Mutating a nanobody against a bacterial ABM domain-containing protein

The target, a bacterial ABM domain-containing protein: MYVVVFEFELDPEKGDRYFELARSLRPEAERIDGFVSVERFESLTRPGHYVSVSFWRDAAAIDRWRQHAEHRRAQAEALERNLFRDFCITVAEVARSYTLAEVEAARSEGRVGWAG

The starting nanobody, numbered sequentially rather than by an antibody scheme: QVQLQESGGGLVQAGGSLRLSCAASGHTKFIQQVGWFRQAPGKEREFVGAINRRFGITSYADSVKDRFTISRDNAKNTVYLEMNNLKPEDTAVYYCAAAVFIGVSTDSENNYDYWGQGTQVTVSS

Modelled complex:
């Protein structure tokens, strides 16, 4: 399991085009074998700053998405039209992941240790 | 949109040192990673090492680990490959490459979007 963290700042006049491109690409990303999820958030303290967090089953899935023709075309447009003021991309392997539901289920199942 | 130019190649005796430079121009602020590759005559191009923009994390091929160092000068938009204790098997054309949108593998040519033209390094015994 891998996570891709895309942190970006949009140009205030041109940046709305990013969201149009992202919307049109969403179905293409979802069709990649190994795509798990994606969500975007805006910074609470820095207006115009966003993060996209996506999860992928394996490295090959990320590499297939990177090589995808429509994705590459959208990236080229974003650079040519200066949609970004800056961005940074981090790819990391997931060591652990927990949800609230998983924690609550473990508590309610009688606390018989992990070995039992 | 990104142009890369290698420099600093040349002839050097075994055991010597050489520093290569990779100067970037164009849309340089979006470069996320710079990699060095090399190609010896009659061989496939192979990974040498890479440096990532955000954390300065470096990685190296086993054959050059502890002899080669990658560093950068952000003010000059330049990445360096410092090669020490050079061996005849280091003889190759050295290429720098830049990724704007990175994949997982730092050592895969397919994860680099822009390439320099290469600089020759020749190590005589």
């Amino acid at each position: 399991m891998y996570v891709v963290v895309f942190e970006f700042e949009l140009d205030p006049e041109k940046g709305d085009r990013y969201f149009e491109l992202a919307r049109s690409l969403r179905p293409e990303a979802e069709r990649i074998d190994g795509f798990v999820s994606v969500e975007r958030f805006e910074s609470l303290t820095r207006p115009g700053h966003y993060v996209s967090v996506s999860f992928w089953r394996d490295a090959a899935a990320i590499d297939r998405w990177r090589q995808h023709a429509e994705h590459r075309r959208a990236q080229a447009e974003a650079l040519e039209r200066n949609l970004f003021r800056d961005f940074c991309i981090t790819v990391a392997e997931v060591a652990r992941s927990y949800t609230l539901a998983e924690v609550e289920a473990a508590r309610s199942e009688g606390r018989v240790g992990w070995a039992g | 949109q990104v142009q890369l130019q290698e420099s600093g190649g040349g002839l050097v005796q075994a055991g010597g040192s050489l520093r290569l430079s990779c100067a970037a121009s164009g849309h340089t602020k979006f470069i996320q990673q710079v990699g060095w590759f090399r190609q010896a005559p009659g061989k496939e191009r192979e990974f040498v090492g890479a440096i990532n923009r955000r954390f300065g994390i470096t990685s190296y091929a086993d054959s050059v680990k502890d002899r080669f160092t990658i560093s950068r000068d952000n003010a000059k938009n330049t990445v360096y490959l410092e090669m020490n204790n050079l061996k005849p098997e280091d003889t190759a054309v050295y290429y720098c490459a830049a990724a704007v949108f990175i994949g997982v593998s730092t050592d895969s040519e397919n994860n680099y979007d822009y390439w320099g033209q290469g600089t020759q390094v020749t190590v005589s015994s």

However plausible they look, all the structures and binding effects here were predicted, not measured.

Round 1 tried R54T+F101L+I102E, and with these in place the nanobody was predicted to bind far worse. In the parent, its Arg54 formed a salt bridge with target Glu7, while its CDR3 residues Phe101 and Ile102 covered a largely hydrophobic target patch including Leu79, Phe87, Ile89 and Val91. The mutant could not be placed reliably. A charge on that patch may have been costly, but no single mutation could be blamed.

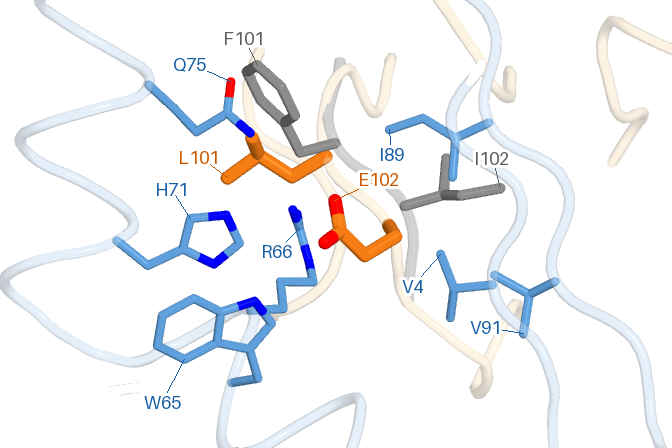
F101L+I102E near target Arg66, Gln75, Ile89 and Val91, with old side chains gray, new ones orange and target residues blue. Dashes in these pictures mark polar contacts in a single prediction; the discussion ignores those that don't recur across predictions.

Round 2 looked at K29Q, and the predicted call was no real change in binding. The binder's CDR1 lysine only grazed target Arg85 and Asp86, and glutamine was equally peripheral beside Asp86 and Phe87. The starting design remained the parent.

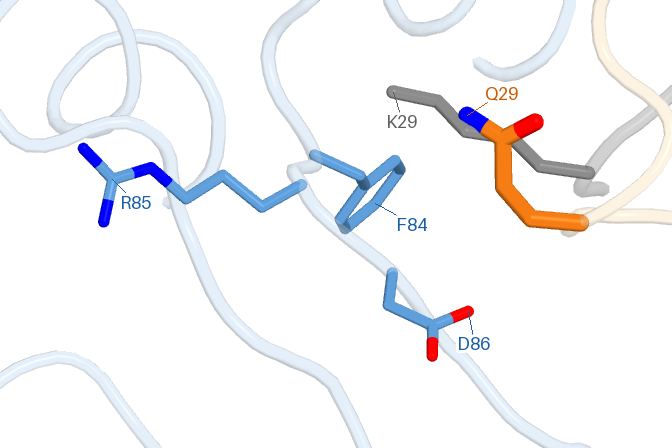
K29Q beside target Phe84, Arg85 and Asp86.

In round 3, predicted affinity following V104W turned out far higher. The CDR3 valine had rested against target Tyr2, Ala59 and Ile62, with a backbone hydrogen bond to Asp63. Tryptophan kept all of that and also reached target Val91 and Ala92, while binder Ser105 gained hydrogen bonds to target Asp63. The broad indole ring presumably covered nonpolar surface that valine was too small to reach. This became the parent.

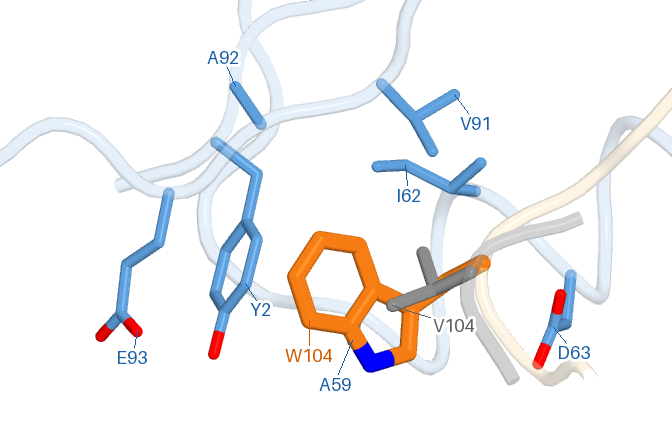
V104W among target Tyr2, Ala59, Ile62, Val91 and Ala92.

N110D, in round 4, probably made no difference to binding, going by the prediction. The CDR3 asparagine had only brushed target Arg66 and Gln67. Aspartate made a backbone hydrogen bond to Gln67 but found no salt bridge for its new charge, and it was not kept.

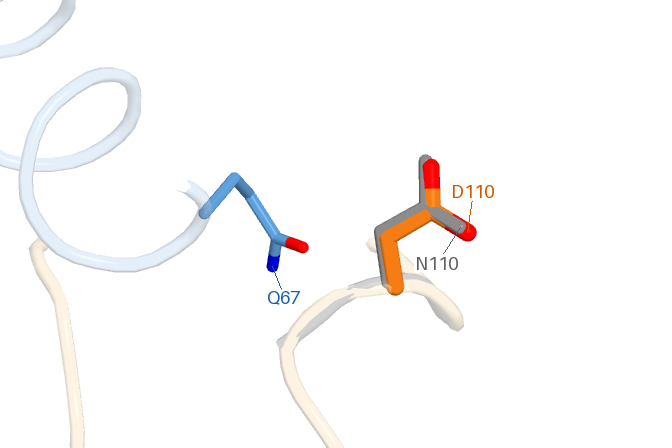
N110D next to target Gln67.

For round 5, the model suggested that F101W left affinity about where it was. The binder's phenylalanine already touched target Gln75, Leu79, Phe87 and Ile89, and tryptophan extended the packing to Phe6, Arg66 and Phe84. However, binder Trp104 lost contact with target Ile62, which may have offset the gain. The parent stayed.

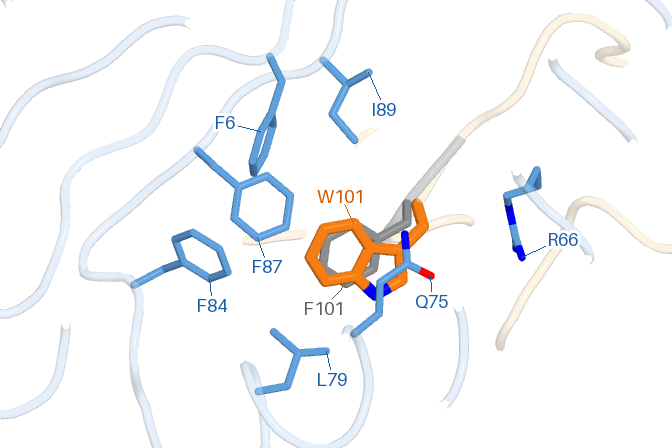
F101W among target Phe6, Gln75, Leu79, Phe84 and Phe87.

Round 6 compared G103A with the parent, and the computed outcome was strongly negative for binding. Both versions of this CDR3 residue only skimmed target Ile62, Asp63, Arg66 and Val91. The damage appeared next door, where binder Phe101, Ile102 and Trp104 lost their packing against target Ile89, Val91 and Ile62, respectively. Glycine probably permitted a close fit or backbone shape that even a methyl group disturbed, and it was retained.

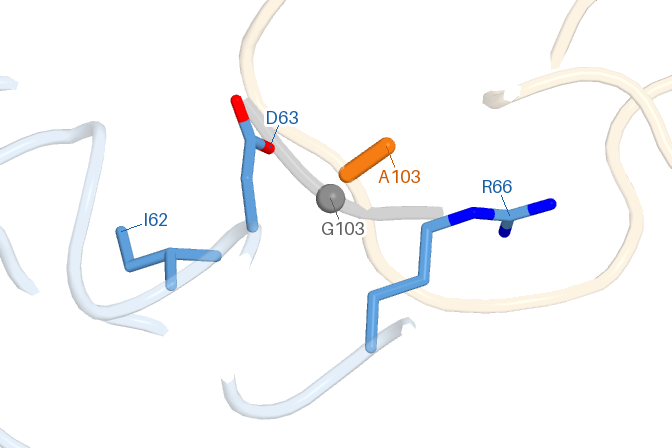
G103A beside target Ile62, Asp63 and Arg66.

With H27I+R54N+D113W in place for round 7, the nanobody was expected to bind about the same. Its position 27 lost only marginal contacts, and Asn54 gave up the salt bridge to target Glu7 while keeping Cys88 and Thr90. Binder Trp113 traded a salt bridge with target Arg66 for packing against Gln75, Ala76 and Leu79. New nonpolar contact may have balanced the lost charge pairs, and the set was dropped.

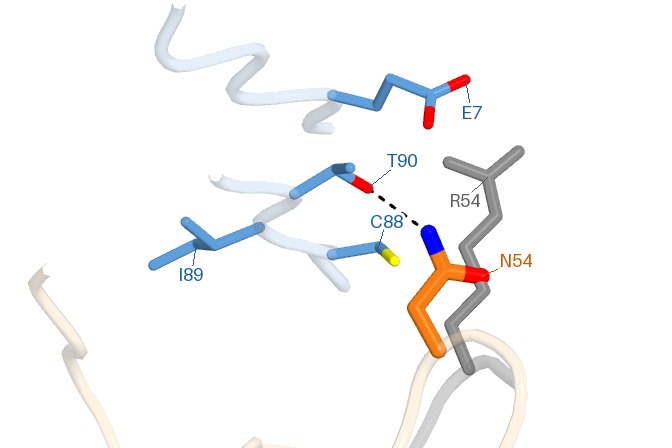
R54N near target Glu7, Cys88 and Thr90.

Round 8 examined K29R, and the prediction was essentially unchanged binding. In this parent, the binder's lysine hydrogen-bonded to the backbone of target Arg85. Arginine, another long, positive donor, did the same job and was not adopted.

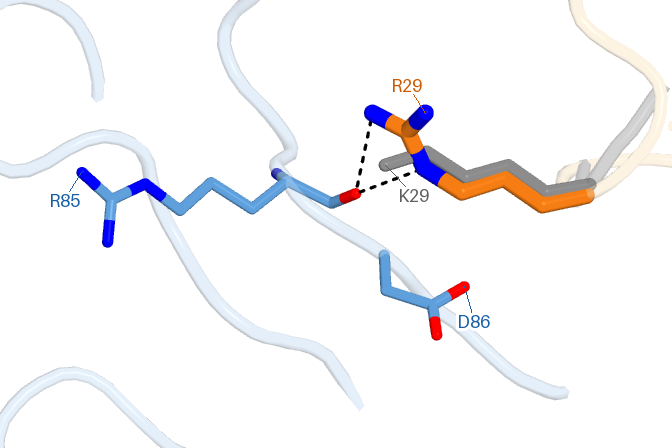
K29R beside target Arg85 and Asp86.

In round 9, modelled affinity after F101W+N110D+N111V came out higher. Binder Trp101 added target Phe6 and Phe84 to its contacts, though it lost Ile89 and the backbone bond to Arg66. Binder Val111 gave up the asparagine's hydrogen bonds to target Asp63, Arg66 and Gln67, while binder Asp110 now formed a salt bridge with that arginine and a hydrogen bond to that glutamine.

F101W and N110D had each been neutral on this same parent, so the gain seemed to need N111V, by itself or in combination. Removing the asparagine may have freed target Arg66 to pair with the aspartate. All three mutations were carried forward.

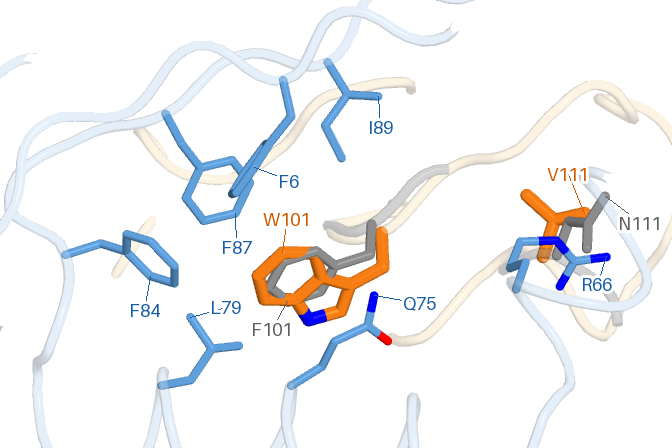
F101W+N111V with target Phe6, Arg66, Leu79, Phe84 and Phe87.

Q32W+R54V+S105Y, in round 10, probably impaired binding severely, according to the model. In the parent, binder Gln32 hydrogen-bonded to the target strand backbone at Phe87 and Ile89, binder Arg54 engaged target Glu7 and Thr90, and binder Ser105 bonded to target Asp63. Bulky or nonpolar replacements would struggle to reproduce those bonds, but there was no trustworthy mutant structure to show which mattered. The parent stood.

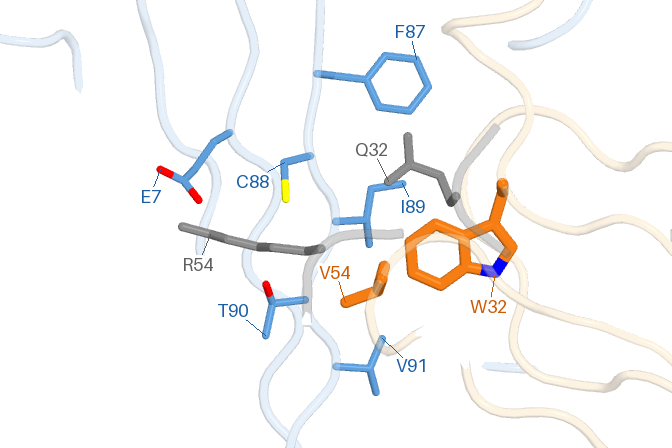
Q32W+R54V near target Glu7, Phe87, Cys88, Ile89 and Thr90.

For round 11, the model suggested that K29R+W104V+D110E left affinity far lower. Binder Val104 regained target Ile62 but no longer reached Val91, and binder Glu110, despite keeping the charge, lost the bonds to target Arg66 and Gln67. Binder Arg29 preserved its hydrogen bond. Round 3 made the missing tryptophan a likely culprit, though the longer acid could have contributed. Nothing was kept.

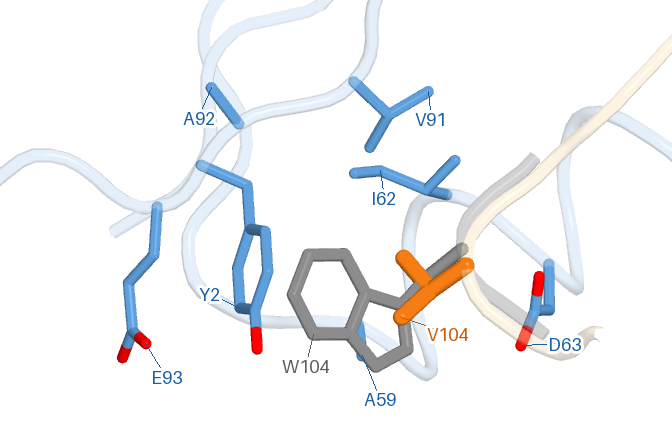
W104V among target Tyr2, Ala59, Ile62 and Val91.

Round 12 set W101Y against the parent, with a computed outcome that was negative for binding. The binder's tyrosine still packed against target Gln75, Leu79 and Phe87 and added a hydrogen bond to the Gln75 backbone, but it lost Phe6 and Phe84. In this parent, the polar bond apparently did not repay the lost aromatic contact, so tryptophan stayed.

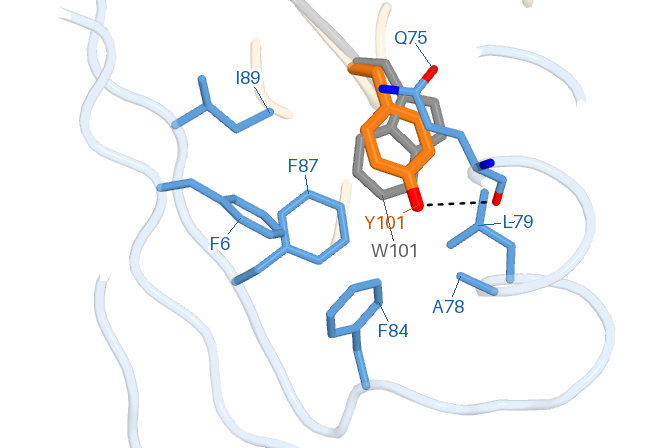
W101Y among target Phe6, Gln75, Leu79, Phe84 and Phe87.

Carrying K29R+F55I+G103L in round 13, the nanobody was predicted to bind far worse. Its Arg29 bonded as lysine had, and Ile55 lost only a faint touch on target Thr90. Binder Leu103 pressed against target Arg66, while its neighbours Trp104 and Ser105 lost their backbone hydrogen bonds to target Asp63. This echoed round 6 and suggested that bulk at position 103 displaced the loop, although the other mutations could not be excluded. The set was rejected.

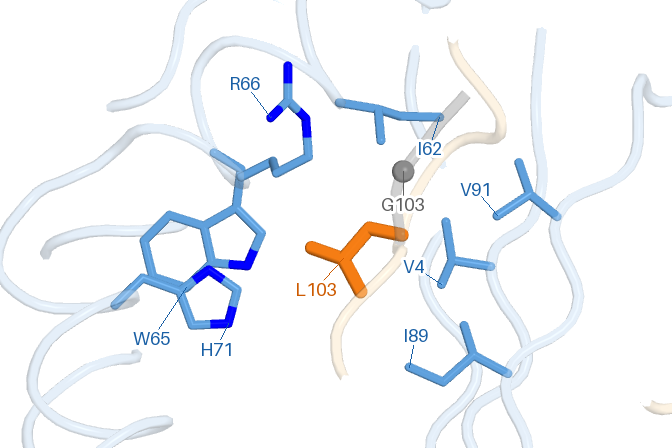
G103L near target Ile62, Trp65, Arg66 and Val91.

Round 14 looked at K29T+G103K+S105T, and the predicted call was sharply reduced binding. The parent's Lys29 and Ser105 had hydrogen-bonded to target Arg85 and Asp63, respectively, and its Gly103 lay close to target Arg66. Lysine there could have brought both crowding and charge repulsion, but without a dependable pose that remained a guess. The parent was unchanged.

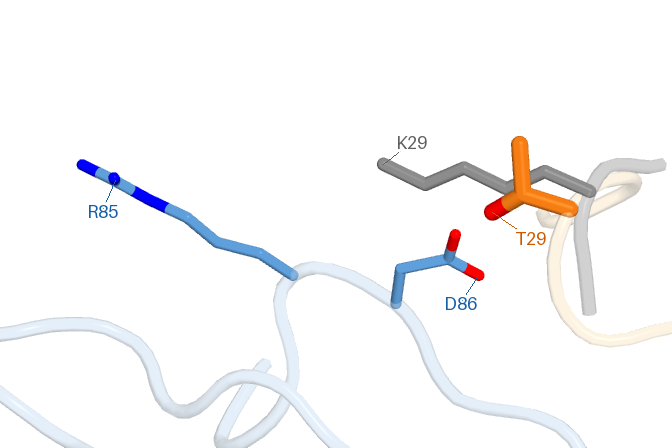
K29T beside target Arg85 and Asp86.

In round 15, computed affinity following K29R+Q33V+V100I turned out higher. Binder Arg29 kept the bond to the backbone of target Arg85, binder Ile100 lay against target Phe87 as valine had, and position 33 made no lasting target contact before or after. The only addition was binder Val111 packing against target Arg66, so the contacts did little to explain the gain. The three went forward together as the new parent.

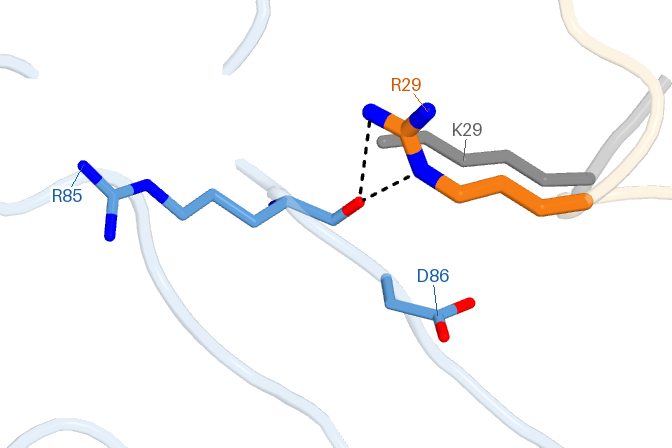
K29R next to target Arg85 and Asp86.

I100F+G103A+D110A, in round 16, probably weakened binding, as modelled. Binder Phe100 shifted from target Phe87 to Leu79, and binder Ala110 lost the aspartate's bonds to target Arg66 and Gln67. Binder Ala103 now packed against target Ile62, Asp63 and Arg66, and binder Asp113 picked up a salt bridge to that arginine. These new contacts apparently fell short of compensating, and the set was discarded.

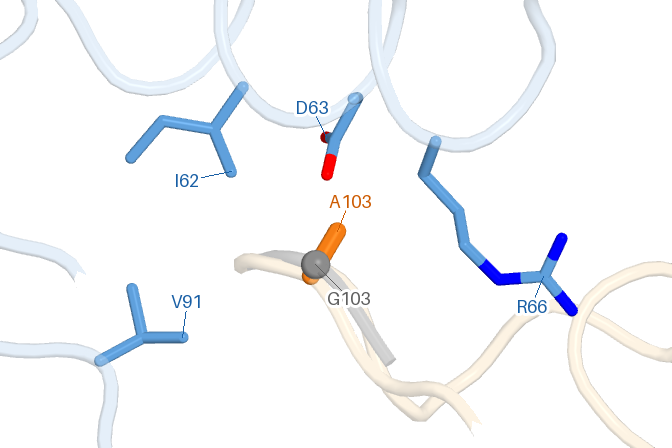
G103A with target Ile62, Asp63, Arg66 and Val91.

For round 17, the model suggested that F30Y+R54L+I102K left affinity far lower. Binder Tyr30 gained a hydrogen bond to the backbone of target Phe84 but lost packing along Phe84, Arg85 and Asp86. Binder Leu54 could not bond to target Glu7 or Thr90, and binder Lys102 only grazed target Ile89, where isoleucine had packed. Binder Asp110 also lost its bonds. As in round 1, a charge at position 102 was a suspect but was not tested alone. The parent was retained.

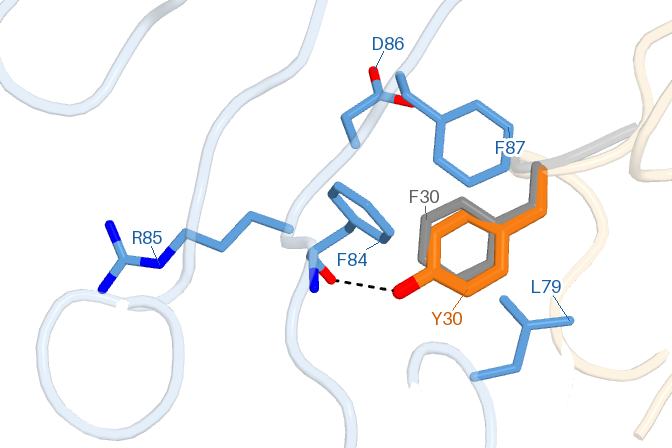
F30Y among target Leu79, Phe84, Arg85, Asp86 and Phe87.

The best design came from round 15 and carried K29R+Q33V+V100I+F101W+V104W+N110D+N111V. It had a confidently modelled interface and was predicted to bind far better than the starting nanobody.

Its sequence: QVQLQESGGGLVQAGGSLRLSCAASGHTRFIQVVGWFRQAPGKEREFVGAINRRFGITSYADSVKDRFTISRDNAKNTVYLEMNNLKPEDTAVYYCAAAIWIGWSTDSEDVYDYWGQGTQVTVSS

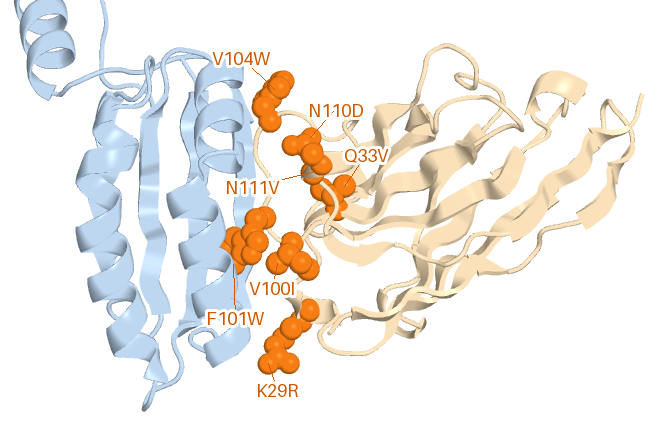
The whole final complex, with the target pale blue, the binder pale orange and side chains that differ from the start as orange spheres.

Overall, the predictions favored a hydrophobic CDR3 spread across the target's helices and strands. Tryptophan at binder position 104, over target Tyr2, Ala59, Val91 and Ala92, was the clearest single gain. The preferred loop also had aliphatic side chains at 100 and 102 and glycine at 103. Its Trp101, Asp110 and Val111 helped as a set, with the ring among the target's phenylalanines and the aspartate paired with target Arg66.

Around that core, the favored binder kept Phe30 for packing, Gln32 and Ser105 for hydrogen bonds, and Arg53 and Arg54 opposite target Asp86 and Glu7, although the Glu7 salt bridge was dispensable in one combination. The predictions argued most directly against adding a side chain at binder position 103 or replacing Trp101 with tyrosine, and also against shrinking Trp104. Charges at 102 and bulky rings at 32 or 105 looked unfavorable too, but were only seen alongside other mutations.